# Designing a minibinder against a RimI-like acetylase

The binder covered a mixed patch on a ribosomal protein S18 acetylase RimI-like enzyme from Hyphomicrobiales. A helical stretch presented tryptophan and phenylalanine beside two acidic side chains, nearby loops added a histidine and a glutamate, and a strand supplied a lysine.

Target sequence: MTANRFTFRRLDLQDMAQASRIHRAAFDNSLPWLKGLHTPQEDQWFYENCVFEQCEVWAAFSPDMAGIIAFKTGWIEQLYILPDFQGHGIGSALLRQAQTTFPHLQLWTFQRNIQAQQFYEKHGFIAIGKTDGSGNEEKEPDMLYEWRRAGS

Starting 66-residue minibinder: SRIRSFLISLLRRYTRREDGDAEIVARAVAAVGAEYSEAEGRLSQPRLEELLEEYLEEFRQQQQQQ

Modelled complex:
């Protein structure tokens, strides 16, 4: 028995179907007024053909996949934790993987998603802009966050 | 994000037009997504659709050469 109840690994292509299901489940639970834009098949296509091709994707397991992060140079593209696994430090551990890998990161989050905003601010992100949402698929006001490693 | 919805809209539209060529369309839309990422979001949607047509032609020619 270890103090760490989760294992973490970088995902490969065959993991993208499950990663897309984690995304859908977490998104629809946290933001139910924004759901319904895409089918599960479209989610899987996007993960297999865009997210995986453009990002490092990492996940937490206990023993099944419980949360994911997708990031690339300068950006966190996706961060989703299944509802039953939130509040256990998984998000912080996954975010740390990105912050260890790159000295500068940006991300978008919705203005109504206060929990996400508090999470990112706790981890050193600072809000640097807001939008009316016209540029995102949900048409929901969002905001841009930025983080830089100290001394960068 | 704006590009995910746009790419899915291209996938939907061109798959409906391209009888039996869903695999080619999916490849071409993925290639367009990669172009957008490499350009760091600096390609307009009209330009992306233009690139899609170029990829579709290229991939169809590759299929015909077999």
């Amino acid at each position: 028995m270890t103090a760490n109840r989760f294992t973490f690994r970088r995902l490969d292509l065959q993991d993208m179907a499950q990663a897309s299901r984690i995304h859908r489940a977490a998104f629809d639970n946290s933001l139910p007024w924004l759901k319904g834009l895409h089918t599960p098949q479209e989610d899987q296509w996007f993960y297999e053909n865009c997210v995986f091709e453009q990002c490092e994707v990492w996940a937490a397991f206990s023993p099944d996949m419980a949360g994911i992060i997708a990031f690339k140079t300068g950006w966190i593209e996706q961060l989703y934790i299944l509802p039953d696994f939130q509040g256990h430090g998984i998000g912080s551990a996954l975010l740390r993987q990105a912050q260890t890998t790159f000295p500068h990161l940006q991300l978008w989050t919705f203005q109504r998603n206060i929990q996400a905003q508090q999470f990112y601010e706790k981890h050193g992100f600072i809000a640097i802009g807001k939008t009316d949402g016209s540029g995102n698929e949900e048409k929901e006001p969002d905001m841009l966050y930025e983080w830089r490693r100290a001394g960068s | 994000s704006r590009i995910r919805s746009f790419l899915i809209s291209l996938l939907r539209r061109y798959t409906r037009r391209e009888d039996g060529d869903a695999e080619i369309v999916a490849r071409a839309v993925a290639a367009v997504g990669a172009e957008y990422s490499e350009a760091e979001g600096r390609l307009s949607q009209p330009r992306l659709e233009e690139l899609l047509e170029e990829y579709l032609e290229e991939f169809r020619q590759q299929q015909q050469q077999q």

All structures and effects on binding here are a prediction model's informed guesses, not measurements. Each variant was made from the best design so far, the baseline, and compared with it. Mutations always refer to the binder.

1. Arg4Glu+Ser5Ala changed the first helix. Arg4 had formed a salt bridge with target Asp43 and lain against His38, Phe46 and Glu137, while Ser5 made a backbone hydrogen bond to target Glu137. The pair was predicted to disfavor complex formation and was dropped. No reliable bound structure emerged, though a glutamate facing Asp43 could have turned attraction into repulsion.

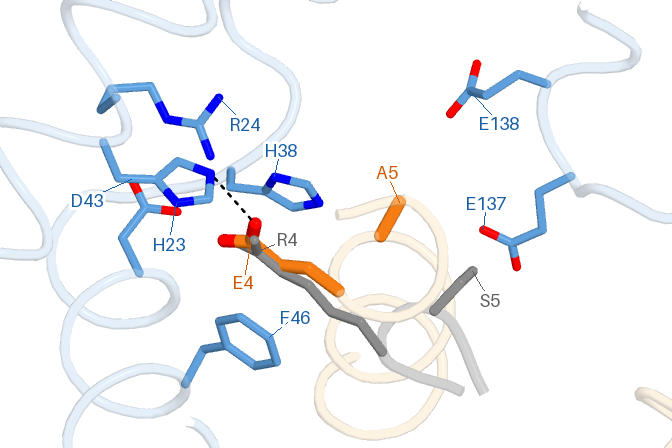
Arg4Glu+Ser5Ala near target His38, Asp43, Phe46 and Glu137, with old side chains gray, new ones orange and target residues blue. The close-ups each come from a single predicted structure, whose polar contacts are dashed; a bond that most other predictions lack is treated as absent in the text.

2. Arg2Lys+Ser5Asn replaced an arginine that hydrogen-bonded to the target backbone at Ser134 and Gly135, and the serine beside target Glu137. The modelled binder became less sticky, so the baseline stayed. Its placement was too uncertain to show which mutation was responsible.

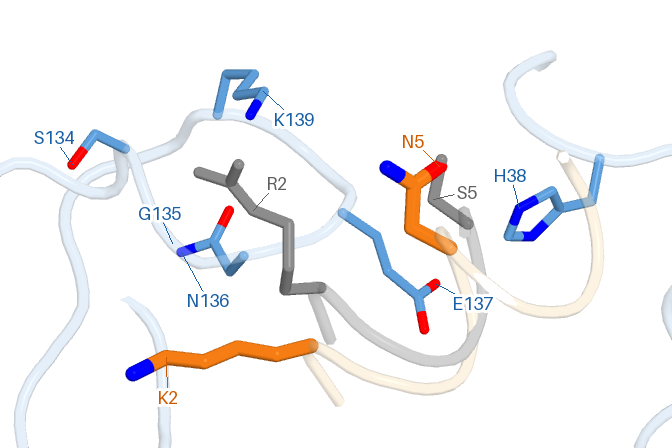
Arg2Lys+Ser5Asn beside target Ser134, Gly135 and Glu137.

3. Ser1Ala+Arg2Glu+Leu7Met altered a serine that grazed the target loop around Glu137, the arginine bonded to that loop, and a leucine resting on target Trp45. The computed result was a setback, with no dependable pose. Glutamate cannot donate arginine's hydrogen bonds, which was one possible cost among the three changes.

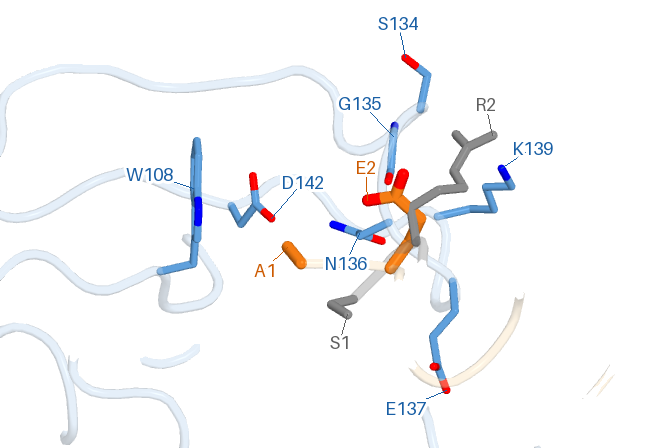
Ser1Ala+Arg2Glu near target Ser134, Gly135, Glu137 and Lys139.

4. Leu7Val+Leu11Ile+Ala30Val exchanged two leucines lying against target Trp45 and a second-helix alanine touching target Asn49. This variant was expected to bind less tightly than the baseline, and its contacts could not be assigned. All three new side chains branch close to the backbone, which may have suited the helices poorly.

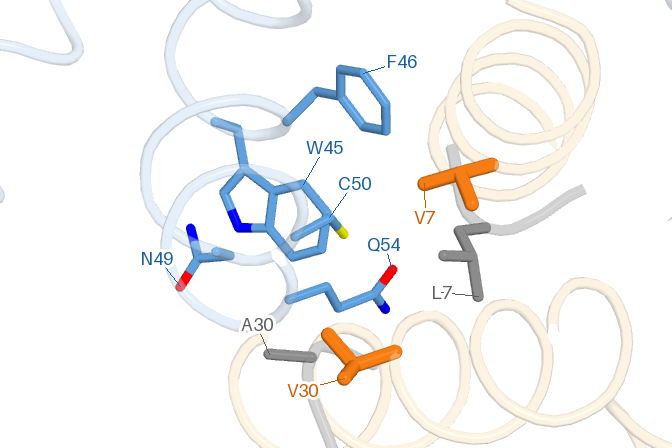
Leu7Val+Ala30Val with target Trp45, Phe46 and Asn49.

5. Ile8Arg+Arg12Tyr+Ala34Val involved both contact helices. Ile8 had nestled against target His38 and Glu42, Arg12 had paired with the charge of Glu42, and Ala34 had brushed target Gln54. The model suggested that the combination disfavored the complex, and offered no trustworthy placement. Losing either nonpolar packing or the salt bridge could have been responsible.

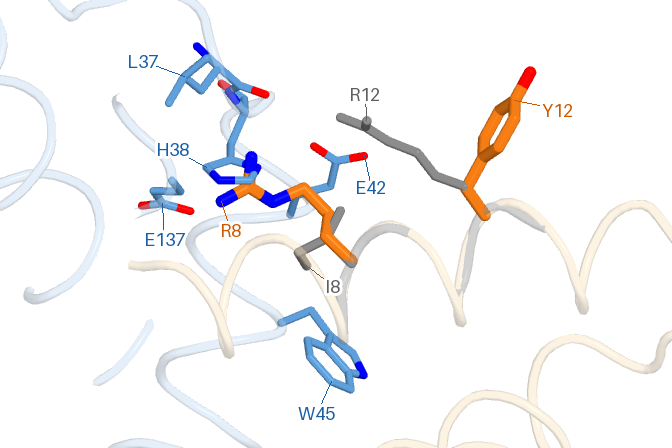
Ile8Arg+Arg12Tyr laid onto the baseline pose, near target Leu37, His38 and Glu42.

6. Arg4Ile+Arg12Asn+Ser37Leu replaced the arginines paired with target Asp43 and Glu42, plus a serine hydrogen-bonded to target Lys72. The binder came out less sticky in the prediction, leaving the starting design as the baseline. The pose was unresolved, but giving up several polar interactions at once was a plausible cause.

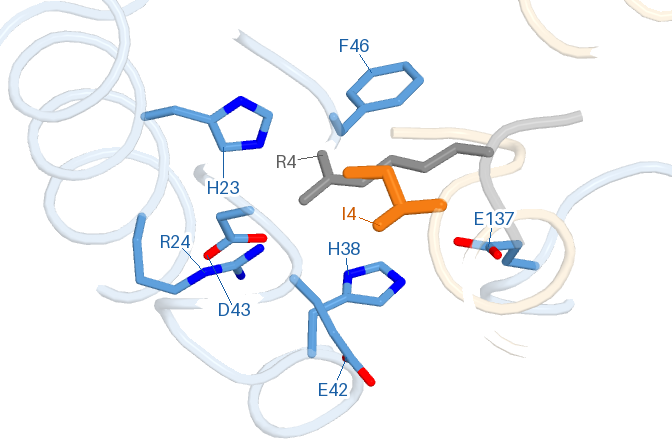
Arg4Ile among target His38, Asp43 and Phe46.

7. Ser37Asp changed only the second-helix serine that touched target Gln54 and bonded to Lys72. It amounted to a neutral change in predicted binding and was not kept. Aspartate preserved the Gln54 contact and formed a salt bridge with Lys72, whose benefit may have been offset by the cost of drawing charged groups out of water.

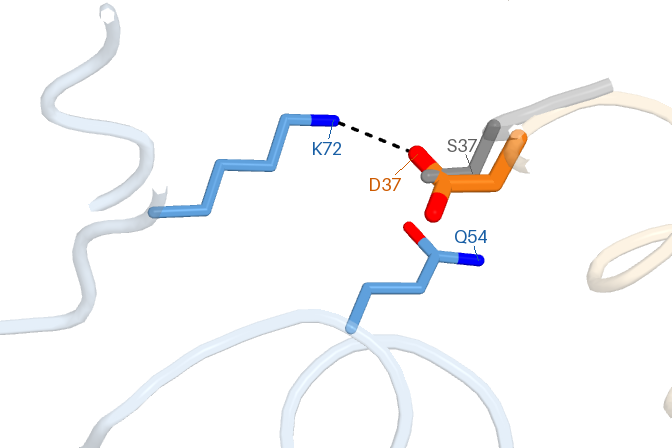
Ser37Asp beside target Gln54 and Lys72.

8. Arg4Tyr replaced the arginine that bridged to target Asp43 while sitting near the like charge of target Arg24. On its own, it was predicted to bind far more tightly, and it became the baseline. Tyrosine fitted against target His38, Glu42, Asp43 and Phe46, hydrogen-bonding to Asp43 and to the backbone of Glu42 and Asp43. Nearby, binder Ser5 traded its bond to target Glu137 for one to His38, and binder Phe6 met Glu137. A neutral ring with a polar tip probably satisfied both the aromatic and polar parts of this site while relieving charge repulsion.

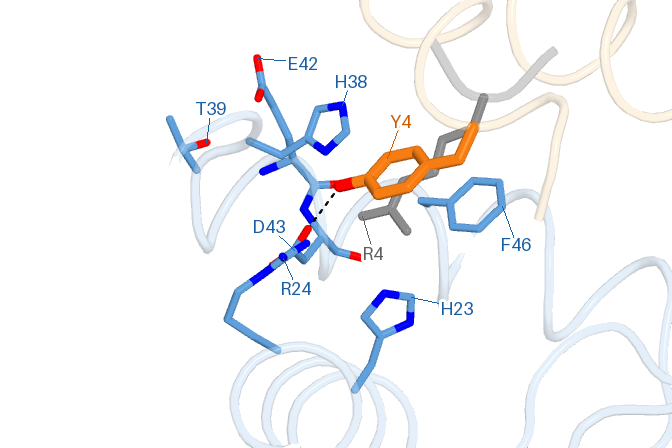
Arg4Tyr among target Arg24, His38, Glu42, Asp43 and Phe46.

9. Ser5Gly trimmed a residue that now bonded to target His38 and leaned on Glu137. It left predicted complex formation about the same and was set aside. Glycine only skimmed those residues, suggesting that the serine's contacts were worth little.

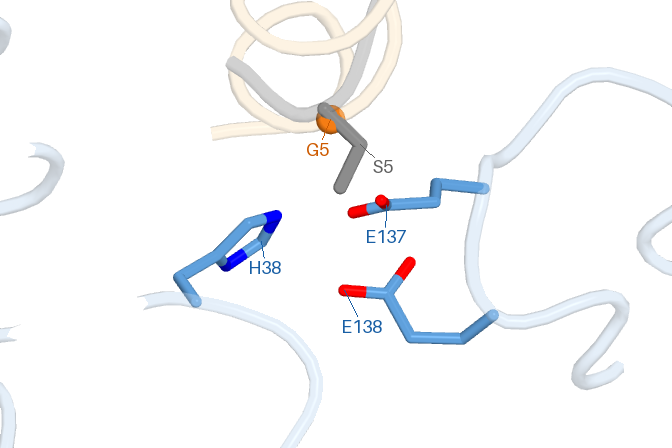
Ser5Gly near target His38, Glu137 and Glu138.

10. Ala26Ser+Ser37Asp+Gln45Pro changed an alanine at the edge of target Trp45, the serine bonded to target Lys72, and a third-helix glutamine that just reached target Glu137. The computed verdict was an improvement, and all three were carried forward. Ser26 hydrogen-bonded to Trp45, Asp37 formed a salt bridge with Lys72, and Pro45 had no lasting target contact. Since Ser37Asp alone had been neutral earlier, the new bond to tryptophan was an appealing explanation, though it was not isolated.

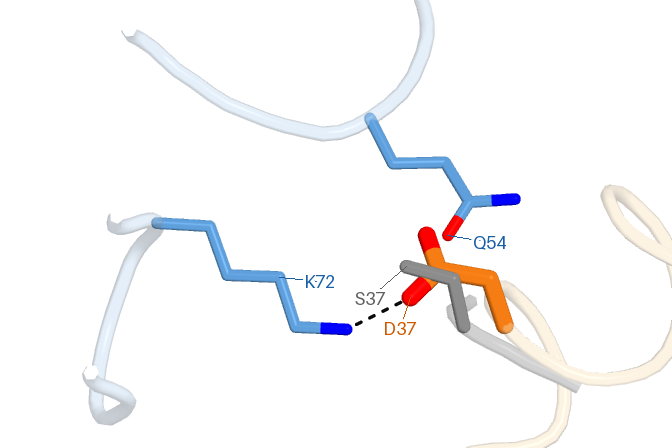
Ser37Asp with target Gln54 and Lys72.

11. Arg2Lys+Ser5Gly returned to the first helix. In this baseline, Arg2 lay on target Trp108, bonded to the Gly135 backbone and paired with Asp142, while Ser5 touched target Glu137. The mutations made the modelled binder stickier, and both joined the baseline. Yet the new residues made only glancing contacts, and binder Tyr4 lost its packing against target Glu42. The contacts did not explain the gain.

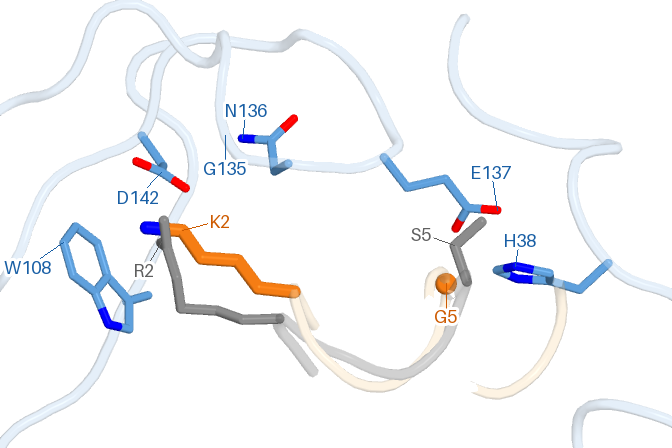
Arg2Lys+Ser5Gly near target Trp108, Gly135, Glu137 and Asp142.

12. Ile3Ala+Ile8Met replaced one isoleucine with no regular target contact and another set against target His38, Glu42 and Trp45. The variant was expected to bind less tightly and was discarded. Met8 kept the same partners, while binder Ala30 shifted from target Asn49 to Trp45. Methionine's flexibility or lost support within the binder might have mattered, but the contacts gave no clear answer.

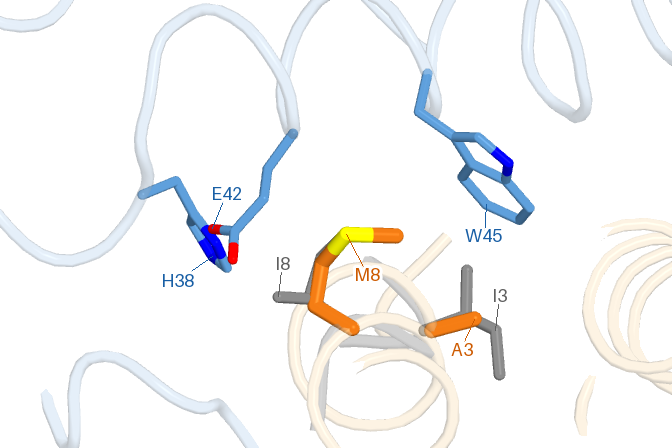
Ile3Ala+Ile8Met with target His38, Glu42 and Trp45.

13. Ser1Asn+Ser26Val+Asp37Leu changed the first residue, which had no steady partner, along with those bonded to target Trp45 and Lys72. The set was predicted to strongly disfavor complex formation, and no convincing pose was found. Valine and leucine side chains cannot supply the hydrogen bond or salt bridge, so the second helix may have lost its polar footholds.

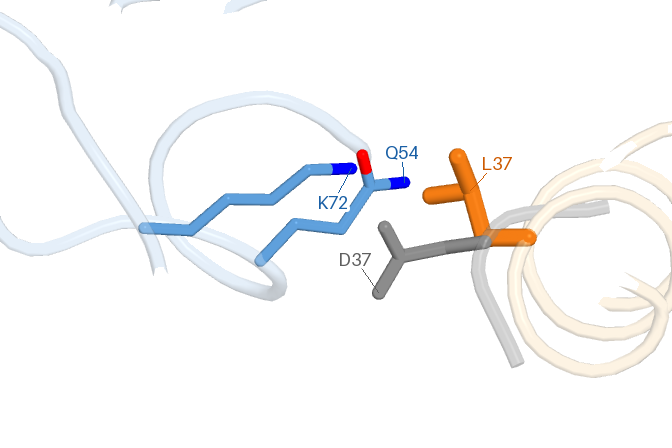
Asp37Leu beside target Gln54 and Lys72.

14. Tyr4Phe+Leu11Met+Ala34Ile altered the tyrosine bonded to target Glu42 and Asp43, a leucine on target Trp45, and an alanine grazing target Gln54. The binder became far less sticky in the model. Met11 and Ile34 kept their predecessors' contacts, and Phe4 still met target His38 and Phe46, but its hydrogen bonds were gone. The missing hydroxyl was the likeliest cause, although the other mutations could have contributed.

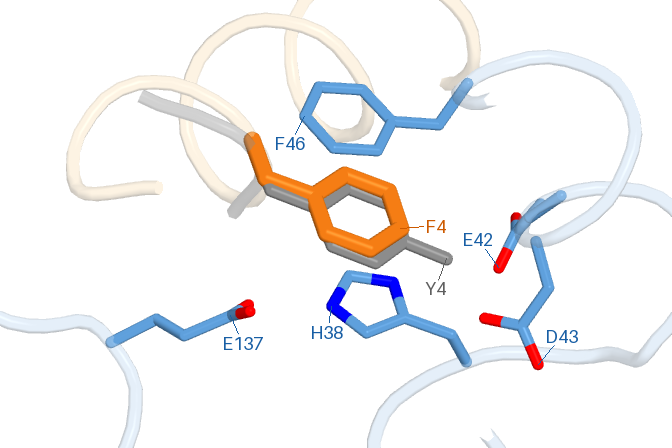
Tyr4Phe among target His38, Glu42, Asp43 and Phe46.

15. Tyr4His changed only that tyrosine, whose ring lay against target His38 and Phe46. The prediction was a setback, so tyrosine stayed. Histidine retained those ring contacts but lost the bonds to target Glu42 and Asp43, probably because it was too short to reach. Aromatic packing alone seemed unable to match tyrosine.

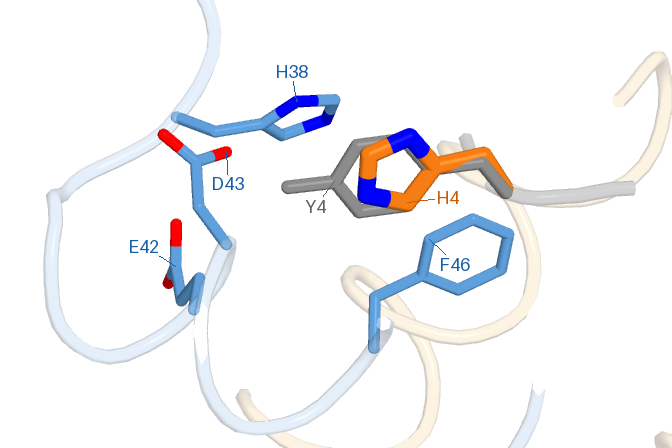
Tyr4His with target His38, Glu42, Asp43 and Phe46.

16. Lys2Gln+Leu7Val replaced two lightly engaged residues, the lysine near target Trp108, Gly135 and Asp142, and the leucine near target Trp45 and Cys50. Computed binding was much weaker than the baseline's. Gln2 only brushed Trp108, while Val7 pressed against Trp45, Phe46 and Cys50. Binder Tyr4 gained packing on target Asp43 but lost its bond to the Glu42 backbone, and binder Asp37 slipped off target Gln54. A shifted helix or the loss of positive charge may have outweighed the added contacts.

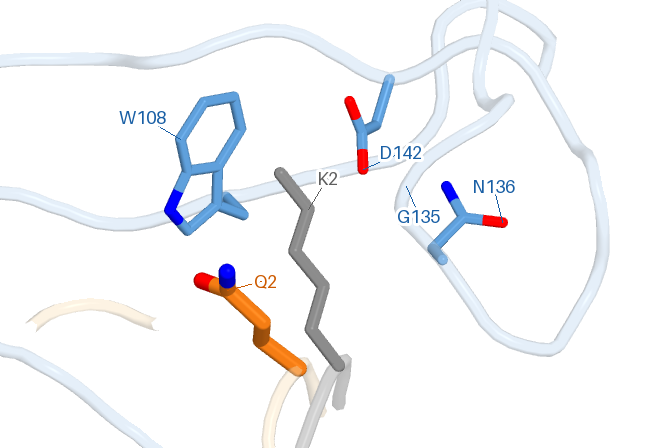
Lys2Gln near target Trp108, Gly135 and Asp142.

17. Glu38Ala removed a second-helix charge that had no consistent contact with the target. Complex formation was predicted to be essentially unaffected, and the mutation was not adopted. Alanine also stayed clear of the target, which probably explained the indifference, although binder Ser1 picked up a contact with target Phe46.

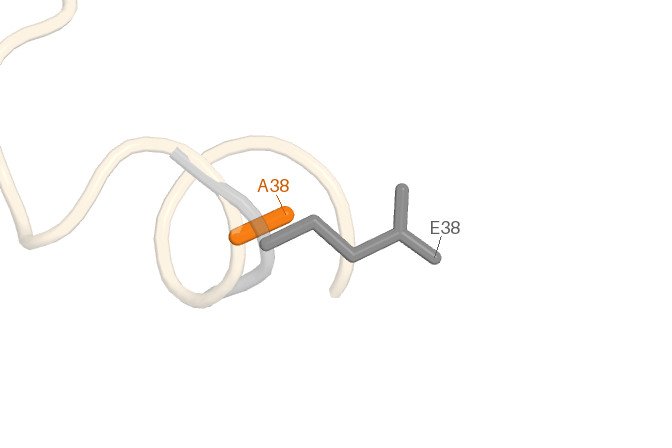
Glu38Ala, with no target residue close enough to be drawn.

18. Lys2Arg+Asp37Ser+Pro46Ala changed the lysine skimming target Trp108, the aspartate paired with target Lys72, and a third-helix proline without a stable target contact. The modelled binder was about as sticky as before, so the baseline stood. Arg2 rested on Trp108 and bonded to the target's Gly135 backbone, while Ser37 hydrogen-bonded to Lys72. Both positions appeared to accept either residue, though opposing effects could have cancelled.

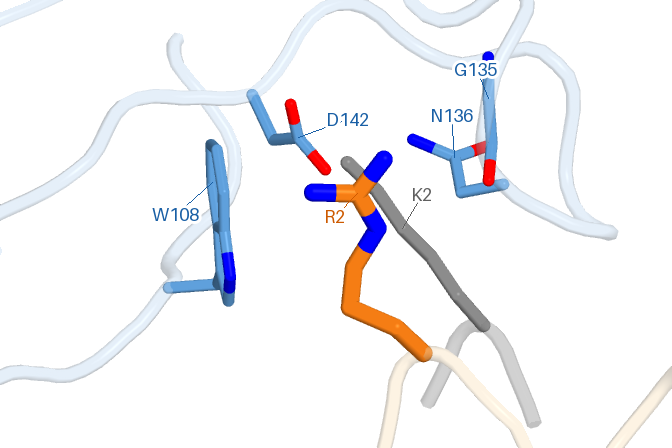
Lys2Arg near target Trp108, Gly135 and Asp142.

The best design was variant 11, carrying Arg2Lys+Arg4Tyr+Ser5Gly+Ala26Ser+Ser37Asp+Gln45Pro. It was predicted to bind far better than the start, with a confidently modelled interface.

Final sequence: SKIYGFLISLLRRYTRREDGDAEIVSRAVAAVGAEYDEAEGRLSPPRLEELLEEYLEEFRQQQQQQ

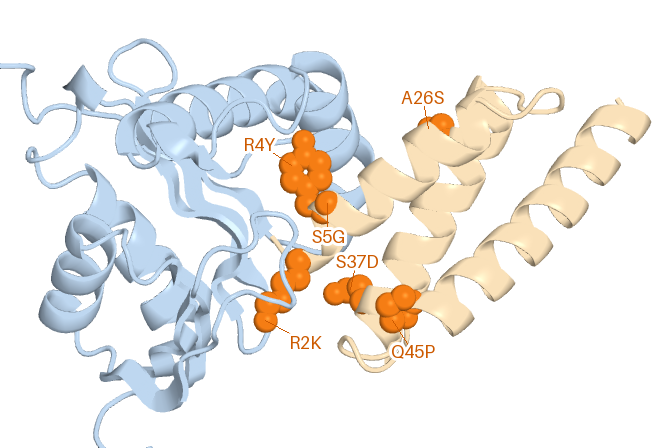
The final complex, with the target pale blue, the binder pale orange and side chains that differ from the start as orange spheres.

Above all, the predictions favored tyrosine at binder position 4, with its ring against target His38 and Phe46 and hydrogen bonds to Glu42 and Asp43. Around target Trp45, they favored nonpolar side chains at binder positions 8, 11 and 29, with a small hydrogen-bonding serine at 26. Binder Arg12 complemented target Glu42, and either aspartate or serine at 37 suited target Lys72. The small binder residues Ala30 and Gly33 sat against target Asn49 and Gln54, respectively. Lysine or arginine served at position 2, and position 5 needed no side chain.

The predictions argued against losing the hydrogen bonds at position 4. More tentatively, because these mutations came in groups, they also discouraged nonpolar replacements for Ser26 and Asp37, valine at 7, replacing Ile8, and removing the positive charge at 2 or 12.